User: The target is a DUF7674 domain-containing protein from Siphonobacter: MEIRNADVVPLVRTRVPEAQGDLARISPELGPCKVMALLSELTHRFADHHDFIAVKHCFVAADELLADGSHQIRNAVCANYVYSLASLLDRHDESAEVLIHLMPLQLRSEYIRQISNSLP

The starting nanobody, numbered sequentially along its chain, is: QVQLQESGGGLVQAGGSLRLSCAKSGRVPRQVADGWFRQAPGKEREFVAAILVIGDGTNYADSVKGRFTILRDKGMNTAYLQMNSLEPEDTAVYYCAAIAKIPGTNSYTGFWGQGTQVTVSS

Predicted structure:
């Protein structure tokens, strides 16, 4: 079953209970790119506070959207969420192994694909 | 300074196999992957294969899928490229790279070997 734009905010709210305050204020009509940018910001914040359970919840939400989302949603996950993971891993270099292992399969596959295409 | 050294190149007949090795002299800070790239005369360098150093994950260029396999030996700090069913179009200098995060960016950089020649004769 393909996830639609209107389903994105509810899905993220369900998967990331740690961010209910932040997510309660956003319109369900907020576009996938902006929702993914917000999820990236939340993921960075949770990682900065060593809340790796919350980080995993963010990764799971992004992975579900990547696996089952419409083309527009999948593009938003790639461009607005996975792309930002390089700076996340850099800021948590000592935790990078943990962060990478927390990534579910589809999300991790996109991560390696972006790394593969990253060198000039 | 970390140095990367490729080995295993040479001349092989079409349909043949070669195995390239890439040994690293030390630790690469913020390394996320090992990669293989190639450059044929008069062409730009192109991606061949990559493997994560942490966790599981590989990626291959479409032109080599099913024929090439990238592998890592965790204990030896070495990456390999197994090349089967070689074609004349695979003729190139093959470079290994250790791919690492660039601090403060969403970008990566490569620590490169000097390259090893692979020549596939018809």
């Amino acid at each position: 079953m393909e996830i639609r734009n209107a389903d994105v905010v509810p899905l993220v709210r369900t998967r990331v209970p740690e961010a209910q305050g932040d997510l309660a204020r956003i319109s369900p009509e907020l576009g996938p790119c902006k929702v993914m940018a917000l999820l990236s910001e939340l993921t960075h914040r949770f990682a900065d506070h060593h809340d790796f359970i919350a980080v995993k919840h963010c990764f799971v939400a992004a992975d579900e959207l990547l696996a089952d989302g419409s083309h527009q949603i999948r593009n938003a996950v790639c461009a607005n969420y996975v792309y930002s993971l390089a700076s996340l891993l850099d800021r948590h270099d000592e935790s990078a192994e943990v962060l990478i292992h927390l990534m579910p399969l589809q999300l991790r596959s996109e991560y390696i694909r972006q790394i593969s295409n990253s060198l000039p | 300074q970390v140095q990367l050294q490729e080995s295993g190149g040479g001349l092989v007949q079409a349909g043949g196999s070669l195995r390239l090795s890439c040994a690293k002299s030390g630790r690469v800070p913020r390394q996320v992957a090992d990669g293989w790239f190639r450059q044929a005369p008069g062409k730009e360098r192109e991606f061949v294969a990559a493997i994560l150093v942490i966790g599981d994950g590989t990626n291959y260029a479409d032109s080599v899928k099913g024929r090439f396999t990238i592998l890592r030996d965790k204990g030896m700090n070495t990456a390999y490229l197994q090349m089967n069913s070689l074609e004349p179009e695979d003729t190139a200098v093959y470079y290994c790279a250790a791919i690492a995060k660039i601090p403060g960016t969403n970008s990566y950089t490569g620590f490169w070997g000097q390259g090893t020649q692979v020549t596939v004769s018809s």

Advisor: All structures and binding outcomes here are computed predictions, not measurements.

User: The first mutant is R30K, L52W and Y108S. In CDR1, R30 forms a salt bridge with target D90. CDR2's L52 lies against target R108, Y111 and I112, and CDR3's Y108 against target A86, I115 and S118. What happens?

Advisor: Predicted binding is greatly reduced, and the model cannot place the nanobody reliably. Tryptophan may crowd the leucine's site, and serine removes a ring from a largely hydrophobic patch, but the effects cannot be separated.

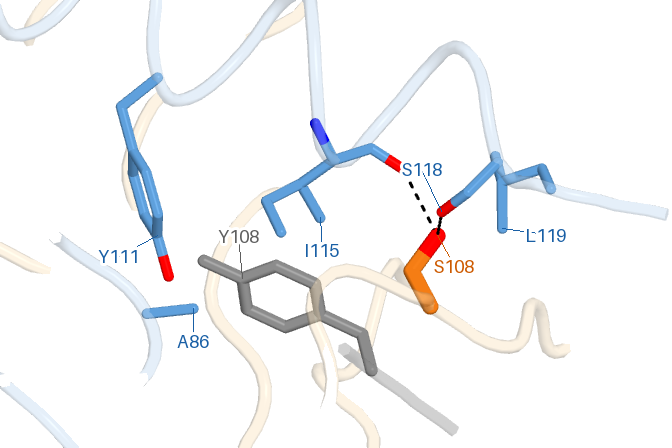
Y108S near target A86, I115 and S118, with the old side chain gray, the new one orange and target residues blue. The close-ups each come from a single predicted structure, whose polar contacts are dashed; the description keeps to bonds found in a majority of the models.

User: What about P103T, N106Q and G110E in CDR3? N106 rests on target Y83, while P103 grazes target D90 and G110 grazes target L119.

Advisor: This mutant is far less likely to bind, by the model, and has no dependable pose. Such light contacts do not explain that, though replacing proline and glycine could reshape the loop.

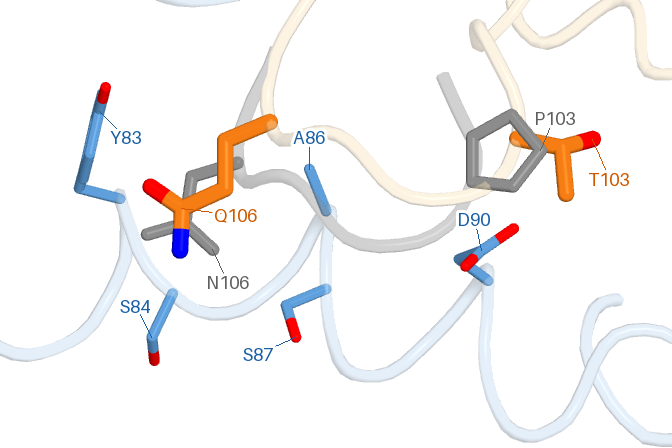
N106Q and P103T near target Y83, S87 and D90.

User: And I54L, G57M and G104F? In CDR2, I54 contacts target E97 and I100, and G57 brushes target I112. G104's backbone hydrogen-bonds to target D90.

Advisor: The modelled interaction gets weaker. L54 meets target A96 and I100, and M57 reaches target I100, H101 and R108. F104 loses the hydrogen bond, binder V32 and I99 leave target I115, and binder Y108 leaves target S118. The new CDR2 contacts apparently do not make up for those losses.

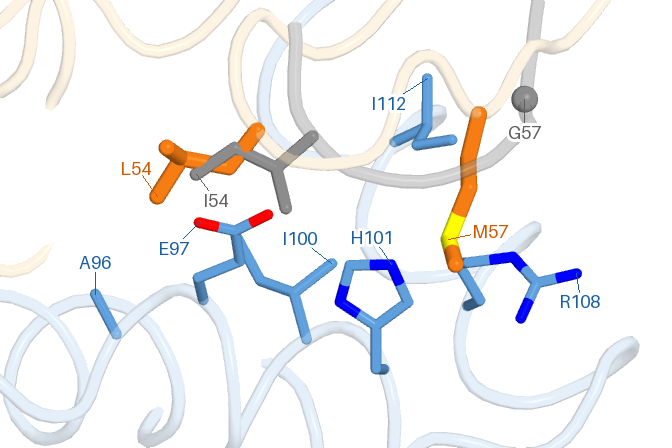
I54L and G57M near target A96, E97, I100, H101 and R108.

User: How do G57E, N106S and Y108F fare? G57 skims target I112, N106 touches target Y83, and Y108 covers target A86, I115 and S118.

Advisor: Predicted binding is improved, making this the best design so far, and all three substitutions carry forward. E57 forms a salt bridge with target R108, hydrogen-bonds to target S109 and contacts target I112. S106 and F108 keep their predecessors' partners. Glutamate plausibly suits this basic, polar spot, though it is not tested alone.

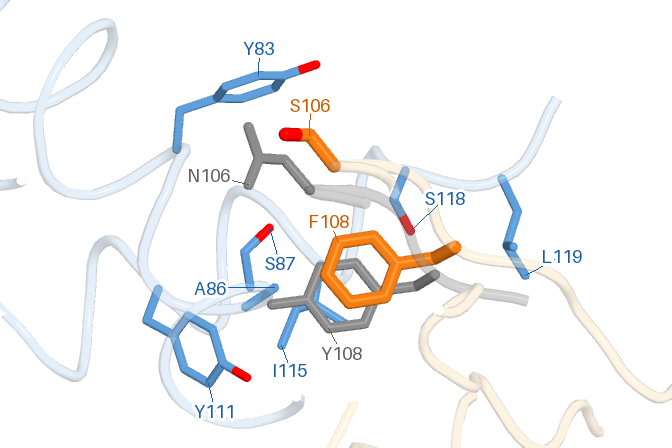
Y108F and N106S near target Y83, A86, I115 and S118.

User: From there, what do L52V, I54L and P103K do? L52 sits against target Y111 and I112, I54 against target E97 and I100, and P103 only just reaches target D90.

Advisor: The modelled interaction becomes much weaker, with no trustworthy pose. An earlier mutant with I54L still docks, so suspicion leans toward the others. Valine may be too short to fill the leucine's place.

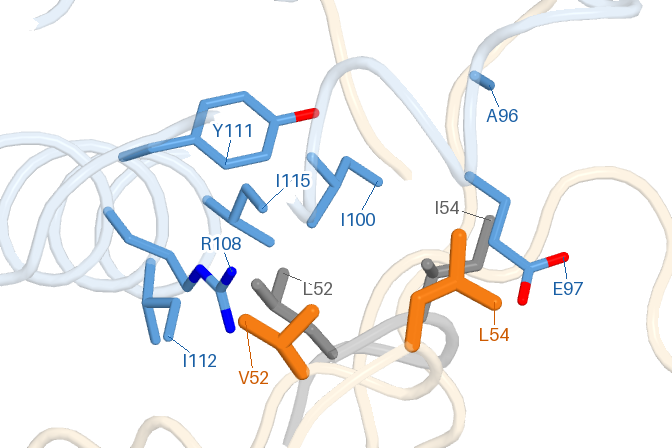
I54L and L52V near target E97, I100, Y111 and I112.

User: What of V32Y, L52V and T109V? CDR1's V32 touches target I115, L52 meets target Y111 and I112, and CDR3's T109 brushes target L119.

Advisor: By the model, binding is far less likely, and no clear pose emerges. L52V recurs, which again suggests the leucine matters, but tyrosine could also be too bulky beside target I115.

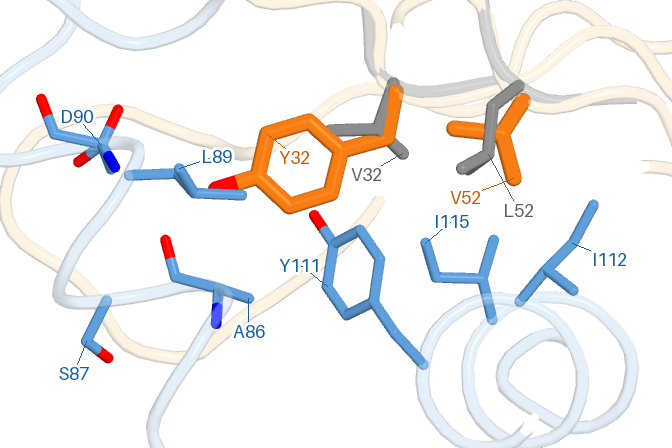
V32Y and L52V, overlaid on the earlier design's pose, near target Y111, I112 and I115.

User: Take R30K, I99K and F108T. R30 pairs with target D90, CDR3's I99 contacts target I115 and L119, and F108 lies over target A86, I115 and S118. What is predicted?

Advisor: Predicted binding falls sharply, leaving the pose uncertain. Lysine at 99 would put a charge against hydrophobic residues, while threonine at 108 covers much less surface than a ring. Either could be responsible.

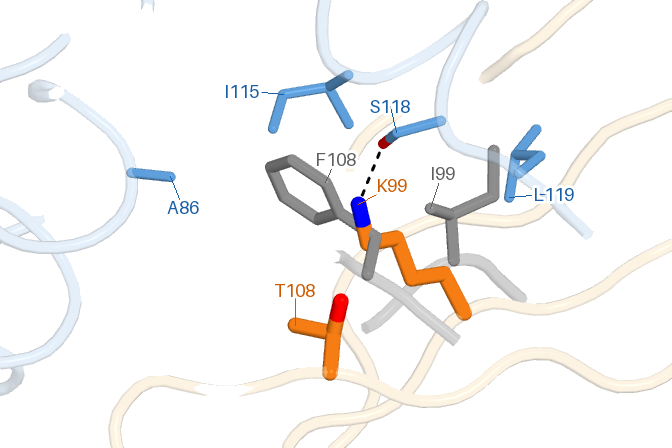
I99K and F108T near target A86, I115, S118 and L119.

User: And A50E, T58L and P103G? In CDR2, A50 rests on target I112 and T58 grazes it. P103 grazes target D90.

Advisor: This mutant is much less likely to bind, by the model, which finds no convincing arrangement. Glutamate may be too large and charged for the alanine's place against target I112, and glycine may loosen CDR3.

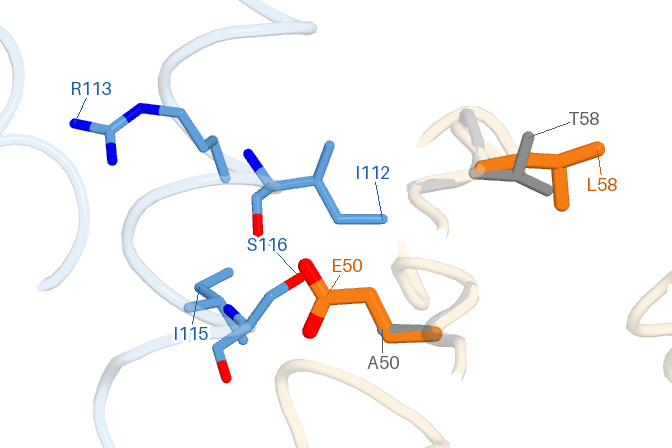
A50E and T58L, overlaid on the earlier design's pose, near target I112, R113 and S116.

User: What comes of G104A, F108Y and G110Y? G104 is lightly in touch with target D90, and G110 with target L119. F108 contacts target A86, I115 and S118.

Advisor: The modelled interaction weakens greatly, and the nanobody has no reliable placement. Tyrosine at 108 docks in the starting design, so the glycine replacements are likelier causes, though their faint contacts do not reveal why.

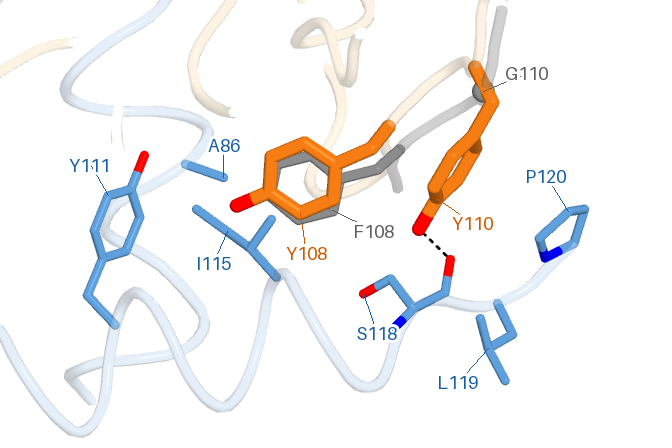
F108Y and G110Y near target A86, I115, S118 and L119.

User: How about L52R, I54S and G55N in CDR2? L52 leans on target Y111 and I112, I54 on target E97 and I100, and G55 skims target H101.

Advisor: Predicted binding is heavily reduced, with the pose unresolved. Two hydrophobic side chains become charged or polar, probably a poor match for target I100, Y111 and I112. Arginine might also be repelled by target R108.

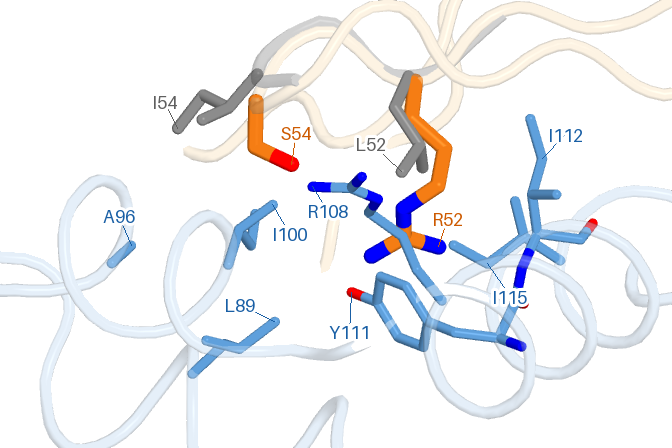
L52R and I54S, overlaid on the earlier design's pose, near target I100, R108, Y111 and I112.

User: What do R30H, E57M and N59T give? R30 pairs with target D90. E57 pairs with target R108, hydrogen-bonds to target S109 and touches target I112. CDR2's N59 also touches that isoleucine and hydrogen-bonds to target S116.

Advisor: Binding is far less likely, by the model. H30 makes no lasting contact, M57 meets target H101 and R108 without a salt bridge, and T59 keeps target I112 but hydrogen-bonds to target S109 instead. Binder V32, L52 and I54 lose target I115, Y111 and I100, respectively. Binder K101 gains a salt bridge to target D90 and binder F37 reaches target S116, but these apparently cannot offset the lost polar and hydrophobic contacts.

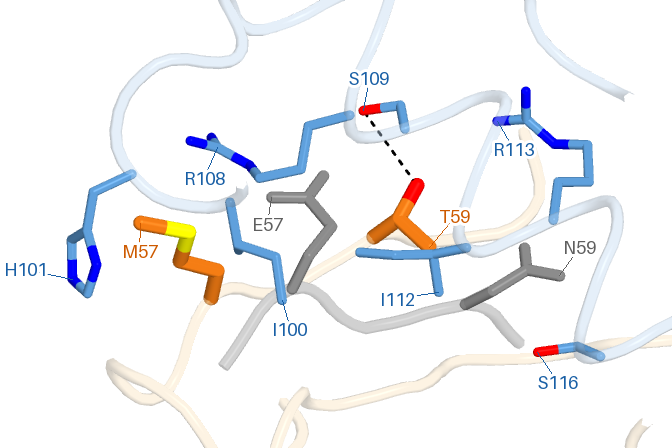
E57M and N59T near target H101, R108, S109, I112 and S116.

User: And K101R, P103R and F108Y in CDR3? K101 contacts target A86 and D90, P103 brushes target D90, and F108 covers target A86, I115 and S118.

Advisor: The modelled interaction gets stronger, so this becomes the best design so far, with all three substitutions kept. R101 retains the lysine's partners, adds target L89 and forms a salt bridge with target D93. R103 only grazes target D90, and Y108 keeps the same neighbors. Arginine's reach at 101 may explain the gain, though it is not isolated. Binder R30 and E57 lose their salt bridges, so neither bridge seems essential, and E57 also leaves target I112.

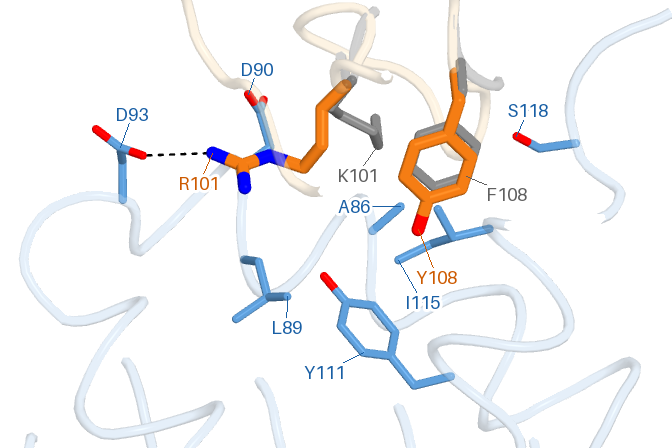
F108Y and K101R near target A86, L89, D90, D93 and I115.

User: From there, what about L52R, S106I and Y108N? L52 contacts target Y111 and I112, S106 target Y83, and Y108 target A86, I115 and S118.

Advisor: Predicted binding drops steeply, and the model settles on no pose. A charge at 52 and the loss of the ring at 108 both repeat changes seen in other poorly ranked mutants, so either may contribute.

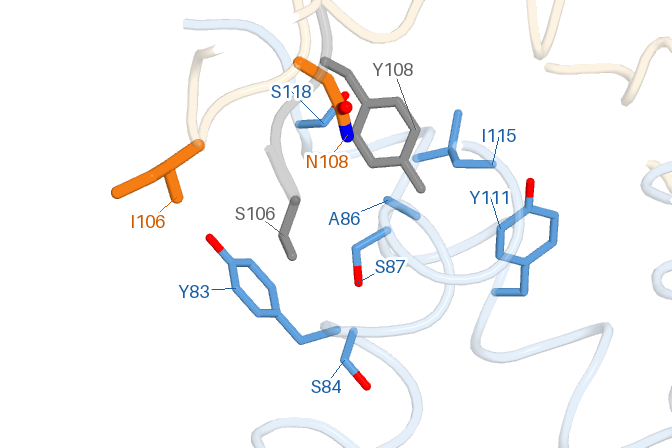
Y108N and S106I, overlaid on the earlier design's pose, near target Y83, A86, I115 and S118.

User: What happens with G55Q, R101Y and Y108N? G55 skims target H101 and R108. R101 lies along target A86, L89 and D90 and pairs with target D93. Y108 rests on target A86, I115 and S118.

Advisor: The model makes binding far less likely and offers no credible pose. Tyrosine cannot keep the salt bridge, and asparagine probably covers the patch around target I115 poorly.

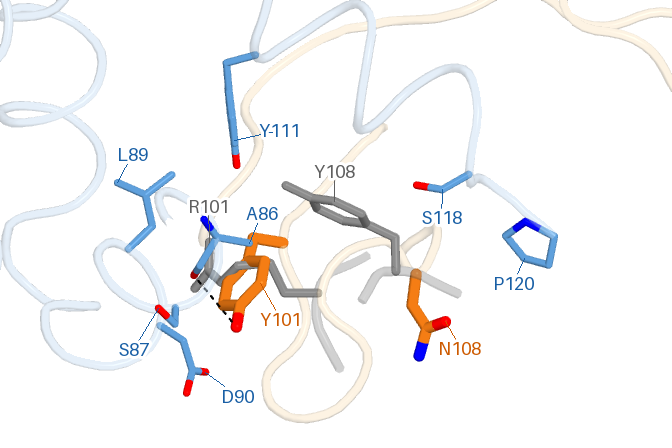
R101Y and Y108N near target A86, L89, D90 and S118.

User: And R101Y, S107L and Y108H? R101 and Y108 have those same partners, and CDR3's S107 grazes target Y83.

Advisor: Predicted binding is reduced. Y101 contacts target L89, D90 and A96, with a hydrogen bond to target D93 replacing the salt bridge. L107 only brushes target Y83 and A86. H108 keeps target A86 and I115 and hydrogen-bonds to target Y111. Binder V32 shifts from target I115 to Y111, binder E57 gains contact with target S109, and binder R45 hydrogen-bonds to target P120's backbone. The lost charge pair may account for the decline. Since Y101 can dock here, the previous mutant's larger drop more likely involves Y108N or G55Q.

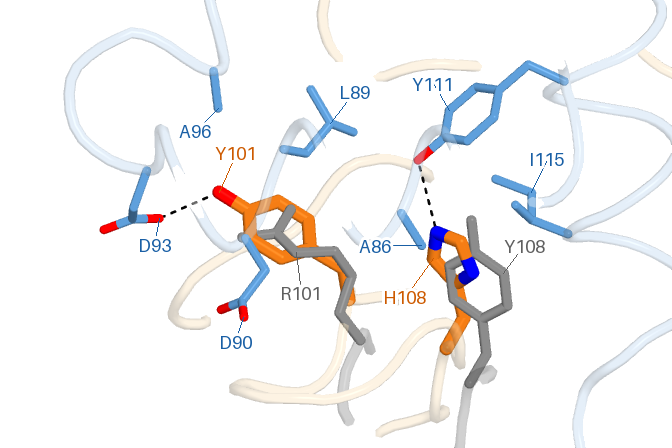
R101Y and Y108H near target A86, L89, D93, Y111 and I115.

User: How do G104Y, S106G and G110M fare? G104's backbone hydrogen-bonds to target D90, S106 touches target Y83, and G110 skims target L119.

Advisor: The modelled interaction is weaker. Y104 keeps the backbone bond, G106 trades target Y83 for its own backbone bond to target D90, and M110 contacts target L119 and P120. Binder R30, I54 and E57 gain target D93, H101 and L105, respectively. However, binder I99 loses target I115, and binder R101 loses target A86 and D90, suggesting CDR3 sits less snugly.

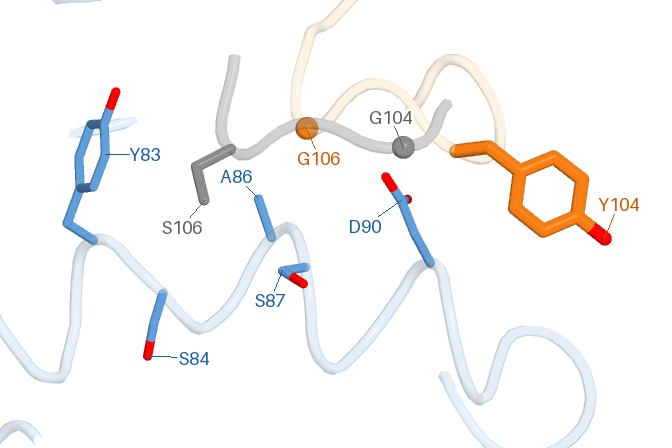
S106G and G104Y near target Y83, A86 and D90.

User: Which design is best overall?

Advisor: It carries G57E, K101R, P103R and N106S, with position 108 back to tyrosine. It is far more likely to bind than the start, by the model, and its predicted interface is confident.

Its sequence is: QVQLQESGGGLVQAGGSLRLSCAKSGRVPRQVADGWFRQAPGKEREFVAAILVIGDETNYADSVKGRFTILRDKGMNTAYLQMNSLEPEDTAVYYCAAIARIRGTSSYTGFWGQGTQVTVSS

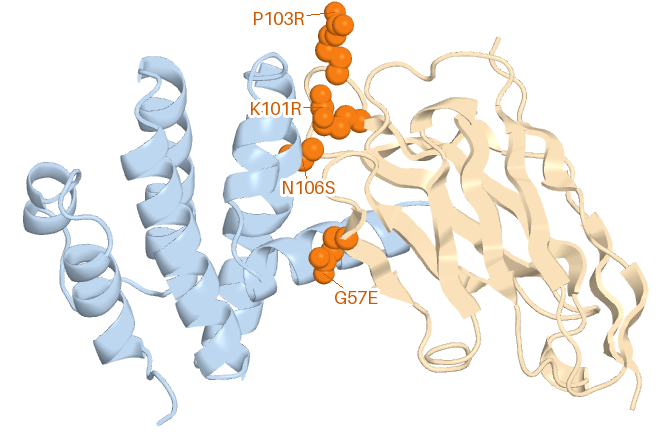
The whole final complex, with the target pale blue, the binder pale orange and side chains that differ from the start as orange spheres.

User: What does this target want from a binder?

Advisor: The predictions favor hydrophobic cover for the helix bearing target Y111, I112 and I115, and for nearby L119. Binder V32, A50, L52 and I99 provide it, with framework F37, F47 and W112 alongside, while I54 covers target I100. Position 108 appears to want an aromatic ring, either tyrosine or phenylalanine.

Around that core, the predictions favor polar partners: binder E57 for target R108 and S109, binder N59 for target S116, and binder R101 for target D90 and D93. The backbone of binder G104 also bonds to target D90, and binder S106 rests on target Y83.

They disfavor replacing the binder's L52, putting charges at 50 or 99, using small polar residues at 108, and replacing the CDR3 glycines. Every mutant combines substitutions, so these single-position preferences remain inferences.